Mutating a nanobody against human STYX

The target is the tyrosine-protein phosphatase domain of human serine/threonine/tyrosine-interacting protein: EMQEILPGLFLGPYSSAMKSKLPVLQKHGITHIICIRQNIEANFIKPNFQQLFRYLVLDIADNPVENIIRFFPMTKEFIDGSLQMGGKVLVHGNAGISRSAAFVIAYIMETFGMKYRDAFAYVQERRFCINPNAGFVHQLQEYEAIYLA

The starting binder is a nanobody, numbered sequentially rather than by an antibody scheme: QLQLVESGGGLVQAGGSMRLSCAASGSIDDFYAGWHRQAPGKQRELVAAILGSTTSYDDSVKGRFTISRDNTKNTVYLQMNSLKVEDTAVYYCARMAVVGGRRKKYWGQGTQVTVSS

A model of the two together, with the target as the first chain:
């Protein structure tokens, strides 16, 4: 259910990071997980493997008014750090459609100099269901100017 | 250590064709290759990219430009057809390598493409 978007970078739903999926995560060589959830979802979306994997847990609603741009430097550094050490990263939210997709798109935009439309198409080709909410799309489009400056 | 050498630029008339080359020496990450351009007074913009087996093009060049790679020569190409005056720019090759434990994008020095009417 999770897809490899770039070498070592995976995008998927919480169901790919549940306790029962440890064998699958280990088979793919996952070493780092970005868990994107609201604090009110904490009883249902859990960082299940903190003893085994390095976690980054972000408190972010799937809501058009959430400011996600402020987190992009942190997630970029987390992903870059893992990949350069030979690690692999899973980025997940709940369904792997909006929040986690937005962060993977942002990573690709900054890393390769791609505009939102092209980065979205690249990710969607590998995970068809992605659909960041409209506020996130607007912020990703604004982000084009920020990392280019 | 890593060196990127762009070649193939120059002066060409509108409607003409030109092929740019980007040869890499040293250790390189074969996943990413890109061509960017910078016209006077403008920011550098992505023109074409290879990400693994996927190619991507800016709308302004789709159907006219083709990015390709020859891994045996560690060289990336940009075939530019039906050139327009608006394509006039310095073209830069971008590749990736691991430097100091981090993946880093490296740029060539640039090659001028001038399209005359």
């Amino acid at each position: 259910e999770m897809q490899e978007i770039l070498p070592g970078l995976f995008l998927g739903p919480y169901s790919s990071a549940m306790k029962s999926k440890l064998p699958v995560l280990q088979k793919h060589g996952i070493t780092h997980i970005i868990c994107i959830r609201q604090n009110i979802e904490a009883n249902f979306i859990k960082p299940n493997f903190q003893q085994l994997f390095r976690y980054l847990v972000l408190d972010i609603a799937d809501n058009p008014v959430e400011n996600i741009i402020r987190f992009f430097p942190m997630t970029k550094e987390f992903i870059d750090g893992s990949l350069q050490m030979g690690g692999k990263v899973l980025v997940h939210g709940n369904a792997g459609i909006s929040r986690s997709a937005a962060f993977v798109i942002a990573y690709i935009m900054e890393t390769f100099g791609m505009k939102y439309r092209d980065a979205f198409a690249y990710v969607q080709e590998r995970r068809f269901c992605i659909n960041p909410n409209a506020g996130f799309v607007h912020q990703l489009q604004e982000y084009e100017a920020i990392y280019l400056a | 250590q890593l060196q990127l050498v762009e070649s193939g630029g120059g002066l060409v008339q509108a409607g003409g064709s030109m092929r740019l080359s980007c040869a890499a020496s040293g250790s390189i990450d074969d996943f990413y290759a890109g061509w960017h351009r910078q016209a006077p007074g403008k920011q550098r913009e992505l023109v074409a990219a290879i990400l693994g087996s996927t190619t991507s093009y800016d709308d302004s060049v789709k159907g006219r430009f083709t990015i390709s790679r020859d891994n045996t020569k560690n060289t990336v190409y940009l075939q530019m057809n039906s050139l327009k005056v608006e394509d006039t720019a310095v073209y830069y090759c971008a590749r990736m390598a691991v430097v100091g434990g981090r993946r880093k994008k490296y740029w060539g020095q640039g090659t001028q493409v001038t399209v005359s009417s």

All structures and outcomes here are computed predictions, not experimental findings.

Is a candidate with p.Thr54Met and p.Arg102Leu expected to keep, gain or lose binding? It is likely to lose binding, so the starting design remains the baseline, which only a better candidate replaces. Methionine still meets target Tyr122 but lacks the hydroxyl for threonine's hydrogen bond to target Arg126. Leucine keeps target Gln84 and adds Asp80, apparently without compensating.

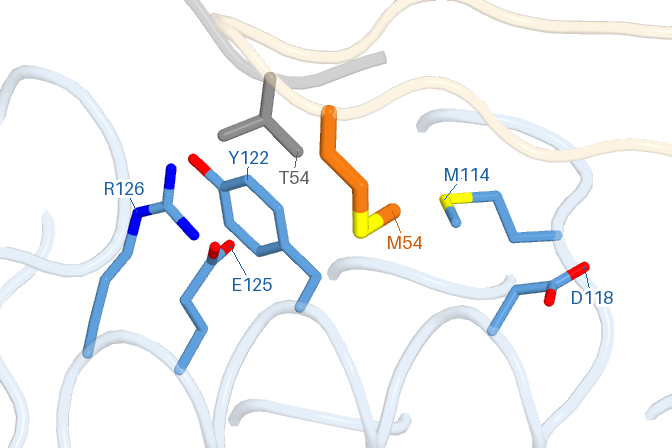
Binder p.Thr54Met near target Tyr122 and Arg126, with the old side chain gray, the new one orange and target residues blue. Only one of the repeated predictions is pictured each time, with dashes for its possible hydrogen bonds; some don't hold up in repeat predictions, and the text doesn't count them.

Do p.Tyr32Trp and p.Leu51Arg make the binder stick better? No, predicted binding is far worse. Binder Tyr32 and Leu51 originally rest against target Phe112, with the leucine also reaching Met114 and Tyr122. The candidate cannot be placed reliably; extra bulk and charge may suit this greasy patch poorly.

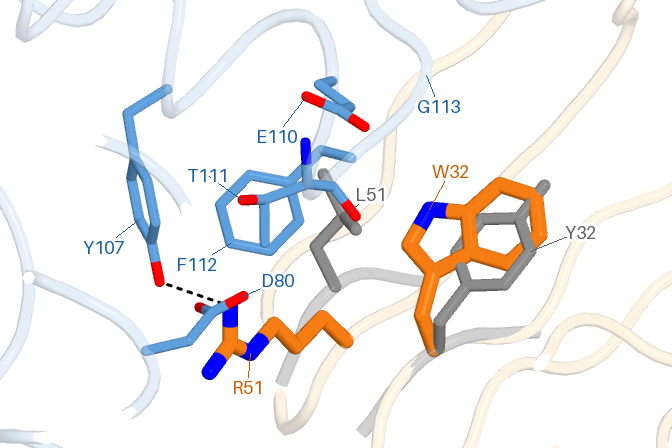
Binder p.Leu51Arg and p.Tyr32Trp, old binder overlaid on the new pose, with target Tyr107 and Phe112.

Is binding lower or higher after p.Gly101Tyr and p.Lys105Phe? It is predicted to be much higher, and both mutations enter the baseline. Glycine only grazes target Gln84, whereas tyrosine lays its ring against target Gly86. Phenylalanine gives up lysine's hydrogen bond to the target's Thr111 backbone. The binder also shifts, bringing its Leu51 to target Leu6 and its Thr54 and Ser56 to target Met114, so the benefit may be partly indirect.

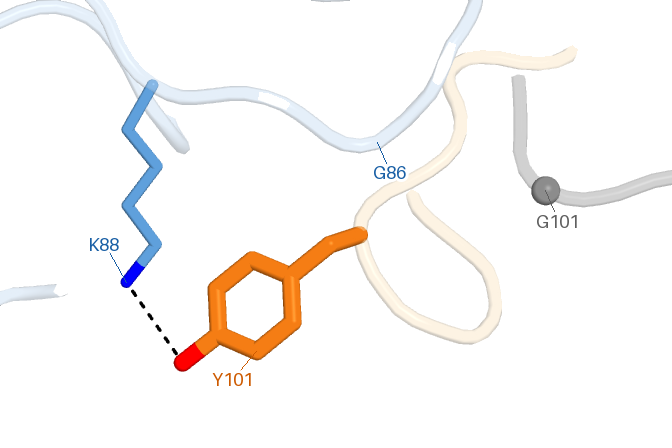
Binder p.Gly101Tyr, old binder overlaid on the new pose, with target Gly86 and Lys88.

What consequence do p.Tyr32Phe and p.Ser53Gly have? Modelled binding weakens. Phenylalanine stays against target Phe112 but loses tyrosine's hydrogen bond to that residue's backbone. Glycine removes a faint contact with target Glu125 and may loosen the binder's CDR2 loop. Either mutation could be responsible.

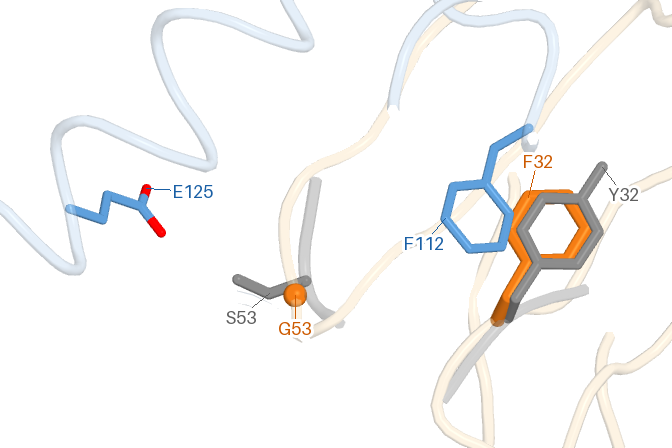
Binder p.Tyr32Phe and p.Ser53Gly with target Phe112 and Glu125.

Consider p.Thr55His with p.Tyr101Trp: do they raise, lower or preserve binding? They lower predicted binding. Histidine, like threonine, only skims target Asp118. Tryptophan trades tyrosine's fit against target Gly86 for glancing contacts there and at Leu83, suggesting that the larger ring sits less well.

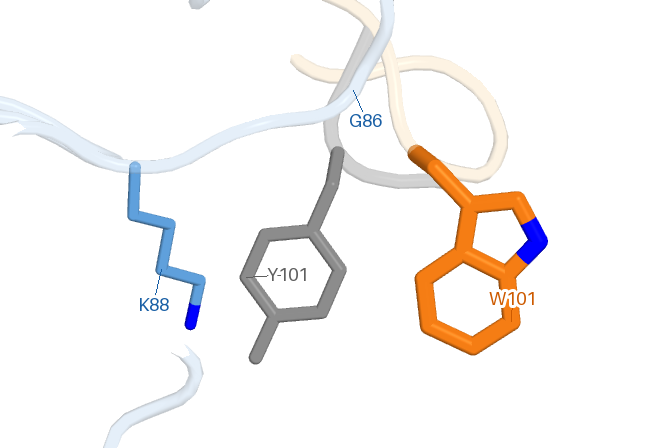
Binder p.Tyr101Trp with target Gly86 and Lys88.

Should we expect p.Leu51Trp and p.Gly52Phe to keep, gain or lose binding? A large loss is predicted, with no dependable placement. In the baseline, binder Leu51 nestles among target Leu6, Phe112, Met114 and Tyr122, and binder Gly52 brushes that tyrosine. Two big rings may overcrowd the site.

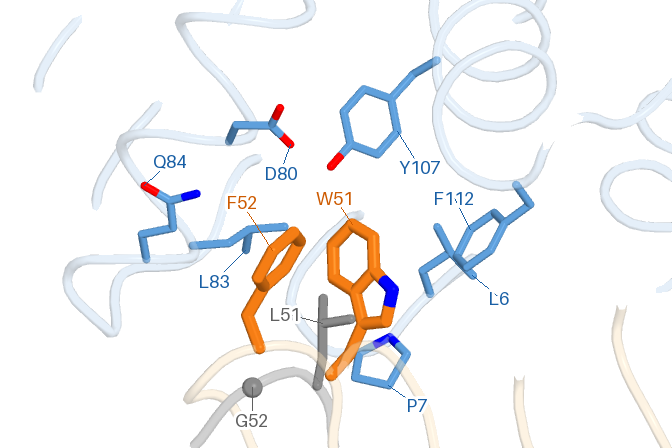
Binder p.Leu51Trp and p.Gly52Phe, old binder overlaid on the new pose, with target Leu6, Leu83 and Phe112.

Does the binder hold on better with p.Phe31Val, p.Leu51Gly and p.Val98Phe? No, computed binding is far worse, and the new contacts are uncertain. Binder Phe31 ordinarily covers target Leu6, Pro7 and Phe112, while binder Val98 meets the same proline. Shrinking positions 31 and 51 plausibly strips away hydrophobic contact, though bulk at 98 could also interfere.

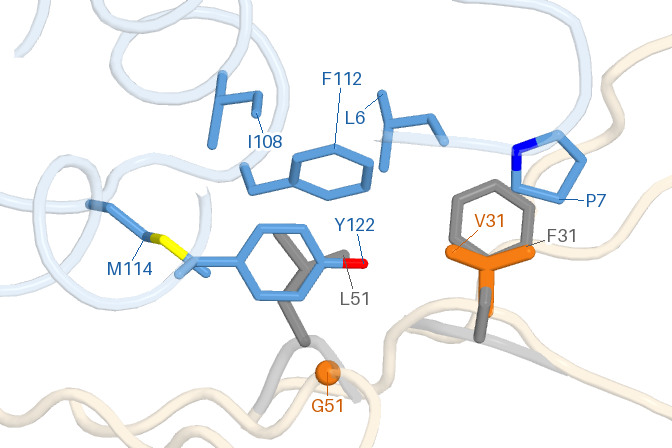
Binder p.Leu51Gly and p.Phe31Val with target Leu6, Pro7, Phe112 and Tyr122.

Is binding lower or higher with p.Ala49Val and p.Leu51Phe? The prediction is much lower, without a trustworthy arrangement of the complex. Binder Ala49 just reaches target Phe112, which binder Leu51 presses against. Both replacements are hydrophobic but larger, so shape probably matters alongside greasiness.

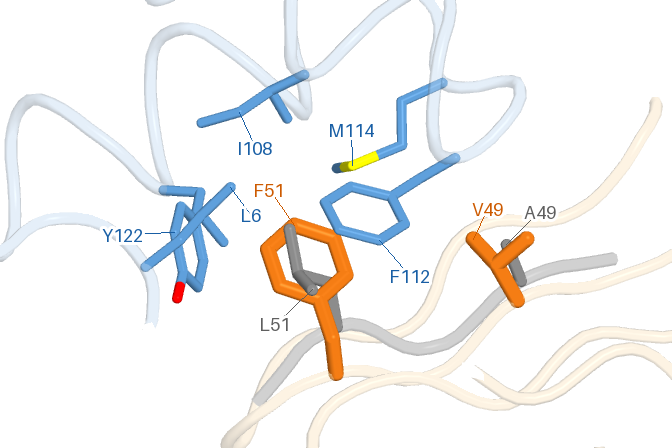
Binder p.Leu51Phe and p.Ala49Val with target Phe112, Met114 and Tyr122.

What do p.Phe31Trp and p.Ser56Asn do to binding? Predicted binding probably weakens, so neither is kept. Tryptophan adds target Tyr122 to phenylalanine's contacts. Asparagine still touches target Asp118 but loses serine's hydrogen bonds to it and to the target's Lys115 backbone. The binder shifts, drawing its Leu51 off target Leu6 and Met114.

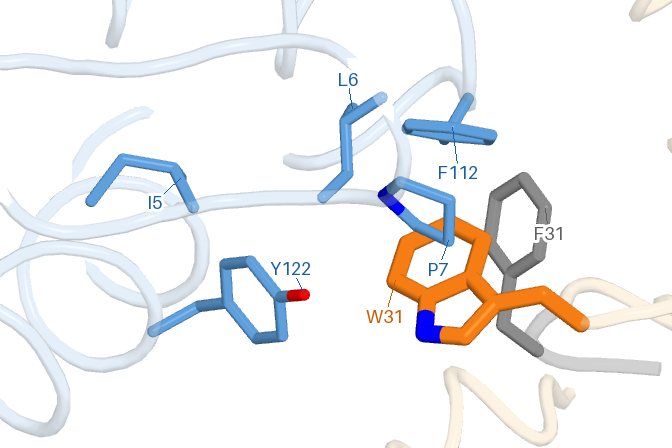
Binder p.Phe31Trp with target Leu6, Pro7, Phe112 and Tyr122.

Take p.Gly52Val with p.Thr54Phe: do they raise, lower or preserve binding? They raise modelled binding and join the baseline. Valine settles against target Tyr122, which glycine hardly reaches. Phenylalanine keeps threonine's contacts with target Met114, Asp118 and Tyr122 and extends to Ala121 and Glu125. Together they appear to cover this helix more fully, while binder Asp58 and Asp59 gain salt bridges to target Lys115 and Arg117.

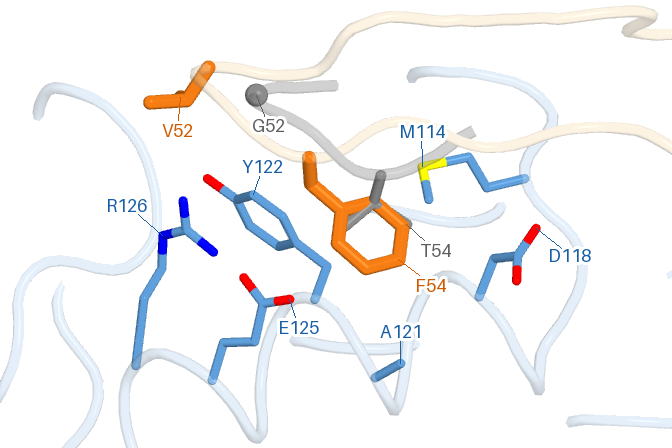
Binder p.Thr54Phe and p.Gly52Val with target Asp118, Ala121, Tyr122 and Glu125.

Is a candidate carrying p.Leu51Asp and p.Tyr101Asn likely to keep, gain or lose binding? A loss is expected. Aspartate forms a hydrogen bond to target Tyr122 and a salt bridge to Arg126, but abandons leucine's contacts with target Leu6 and Phe112. Asparagine retains little of tyrosine's contact with target Met85 and Gly86. The polar gains seem unable to repay the lost packing.

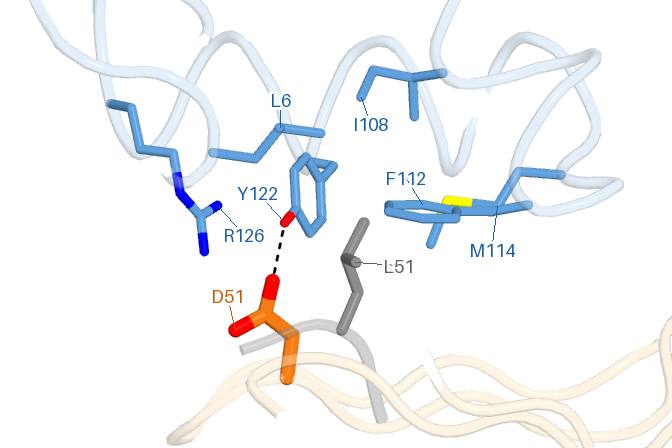
Binder p.Leu51Asp with target Leu6, Phe112, Tyr122 and Arg126.

Do p.Tyr32Phe and p.Phe54Val tighten the binder's grip? No, predicted binding worsens. Either ring at binder position 32 lies against target Phe112, but valine loses target Met114, Ala121 and Glu125, making it the likelier cause. The salt bridges to target Lys115 and Arg117 also disappear.

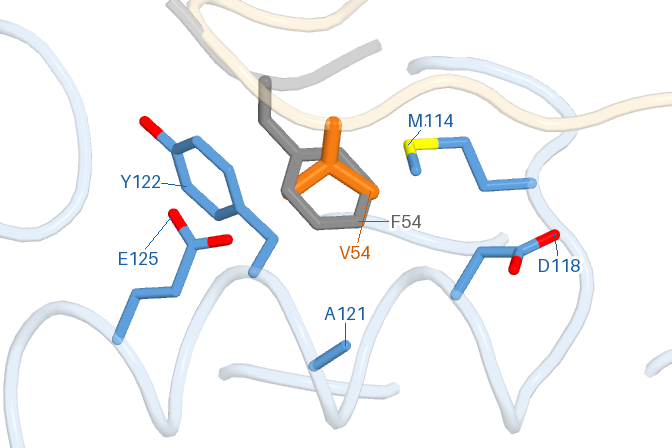
Binder p.Phe54Val with target Met114, Ala121, Tyr122 and Glu125.

Is binding lower or higher after p.Tyr32Phe, p.Gly100Asp and p.Arg103Tyr? It is predicted to be higher, and all three pass into the baseline. Binder Tyr103 preserves arginine's contacts with target Pro7 and Leu83, adds Gln84, and forms a hydrogen bond between its own backbone and that of target Leu83. This may explain the gain, although the mutation is not tested alone. Binder position 32 still meets target Phe112, and position 100 has no lasting contact before or after.

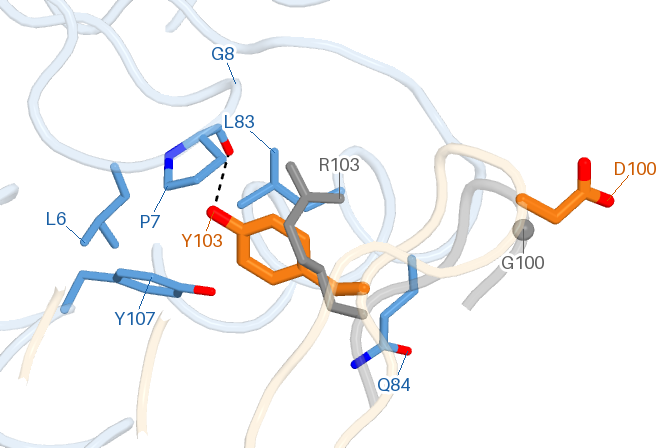
Binder p.Arg103Tyr and p.Gly100Asp with target Pro7, Leu83 and Gln84.

What follows from p.Val52Gly and p.Phe54Val? Computed binding becomes weaker. Glycine surrenders close contact with target Tyr122, and valine at 54 falls short of target Glu125. The smaller pair presumably leaves the helix less well covered.

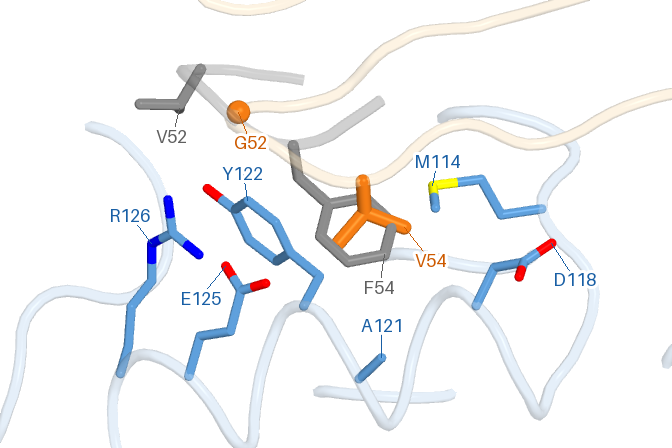
Binder p.Phe54Val and p.Val52Gly with target Tyr122, Glu125 and Arg126.

Consider p.Leu51Ile with p.Phe54Val: is binding raised, lowered or preserved? Predicted binding falls sharply. Isoleucine keeps target Phe112 and Tyr122 but exchanges Leu6 for Met114, while valine loses target Ala121 and Glu125. The drop exceeds those of the other p.Phe54Val candidates, hinting that even altered branching at binder position 51 is costly.

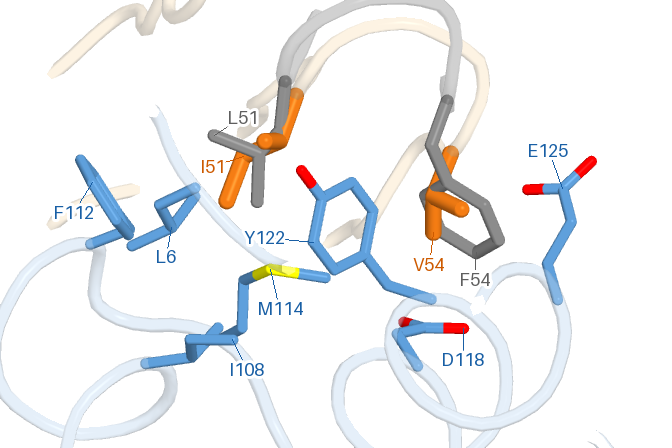
Binder p.Phe54Val and p.Leu51Ile with target Leu6, Phe112, Tyr122 and Glu125.

The best design, predicted to bind far better than the start, carries p.Tyr32Phe, p.Gly52Val, p.Thr54Phe, p.Gly100Asp, p.Gly101Tyr, p.Arg103Tyr and p.Lys105Phe: QLQLVESGGGLVQAGGSMRLSCAASGSIDDFFAGWHRQAPGKQRELVAAILVSFTSYDDSVKGRFTISRDNTKNTVYLQMNSLKVEDTAVYYCARMAVVDYRYKFYWGQGTQVTVSS

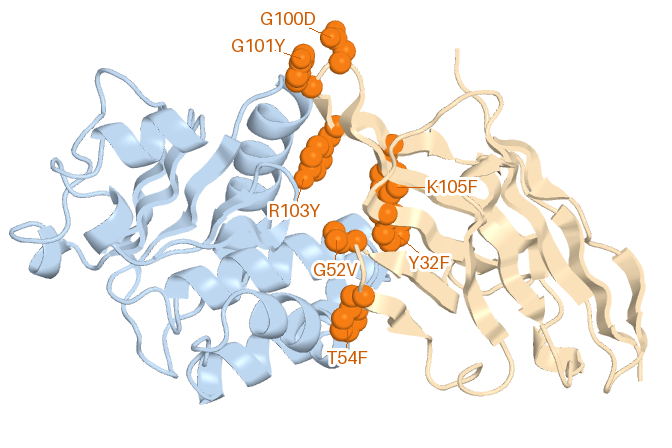
The final complex, with the target pale blue, the binder pale orange and mutated side chains as orange spheres.

The predictions favor a hydrophobic center, with binder Leu51 against target Leu6, Phe112 and Tyr122, and binder Phe31, an aromatic residue at 32 and Met96 around target Phe112. They favor binder Val52 and Phe54 along the target helix bearing Tyr122, and tyrosines at CDR3 positions 101 and 103 near target residues 83 to 86. Among polar contacts, they retain binder Ser56 for target Asp118, and binder Asp58 and Asp59 for target Lys115 and Arg117. Because mutations arrive in groups, individual preferences remain inferences, but the predictions argue against replacing binder Leu51, shrinking its Phe54, or swapping its Tyr101 for tryptophan or asparagine.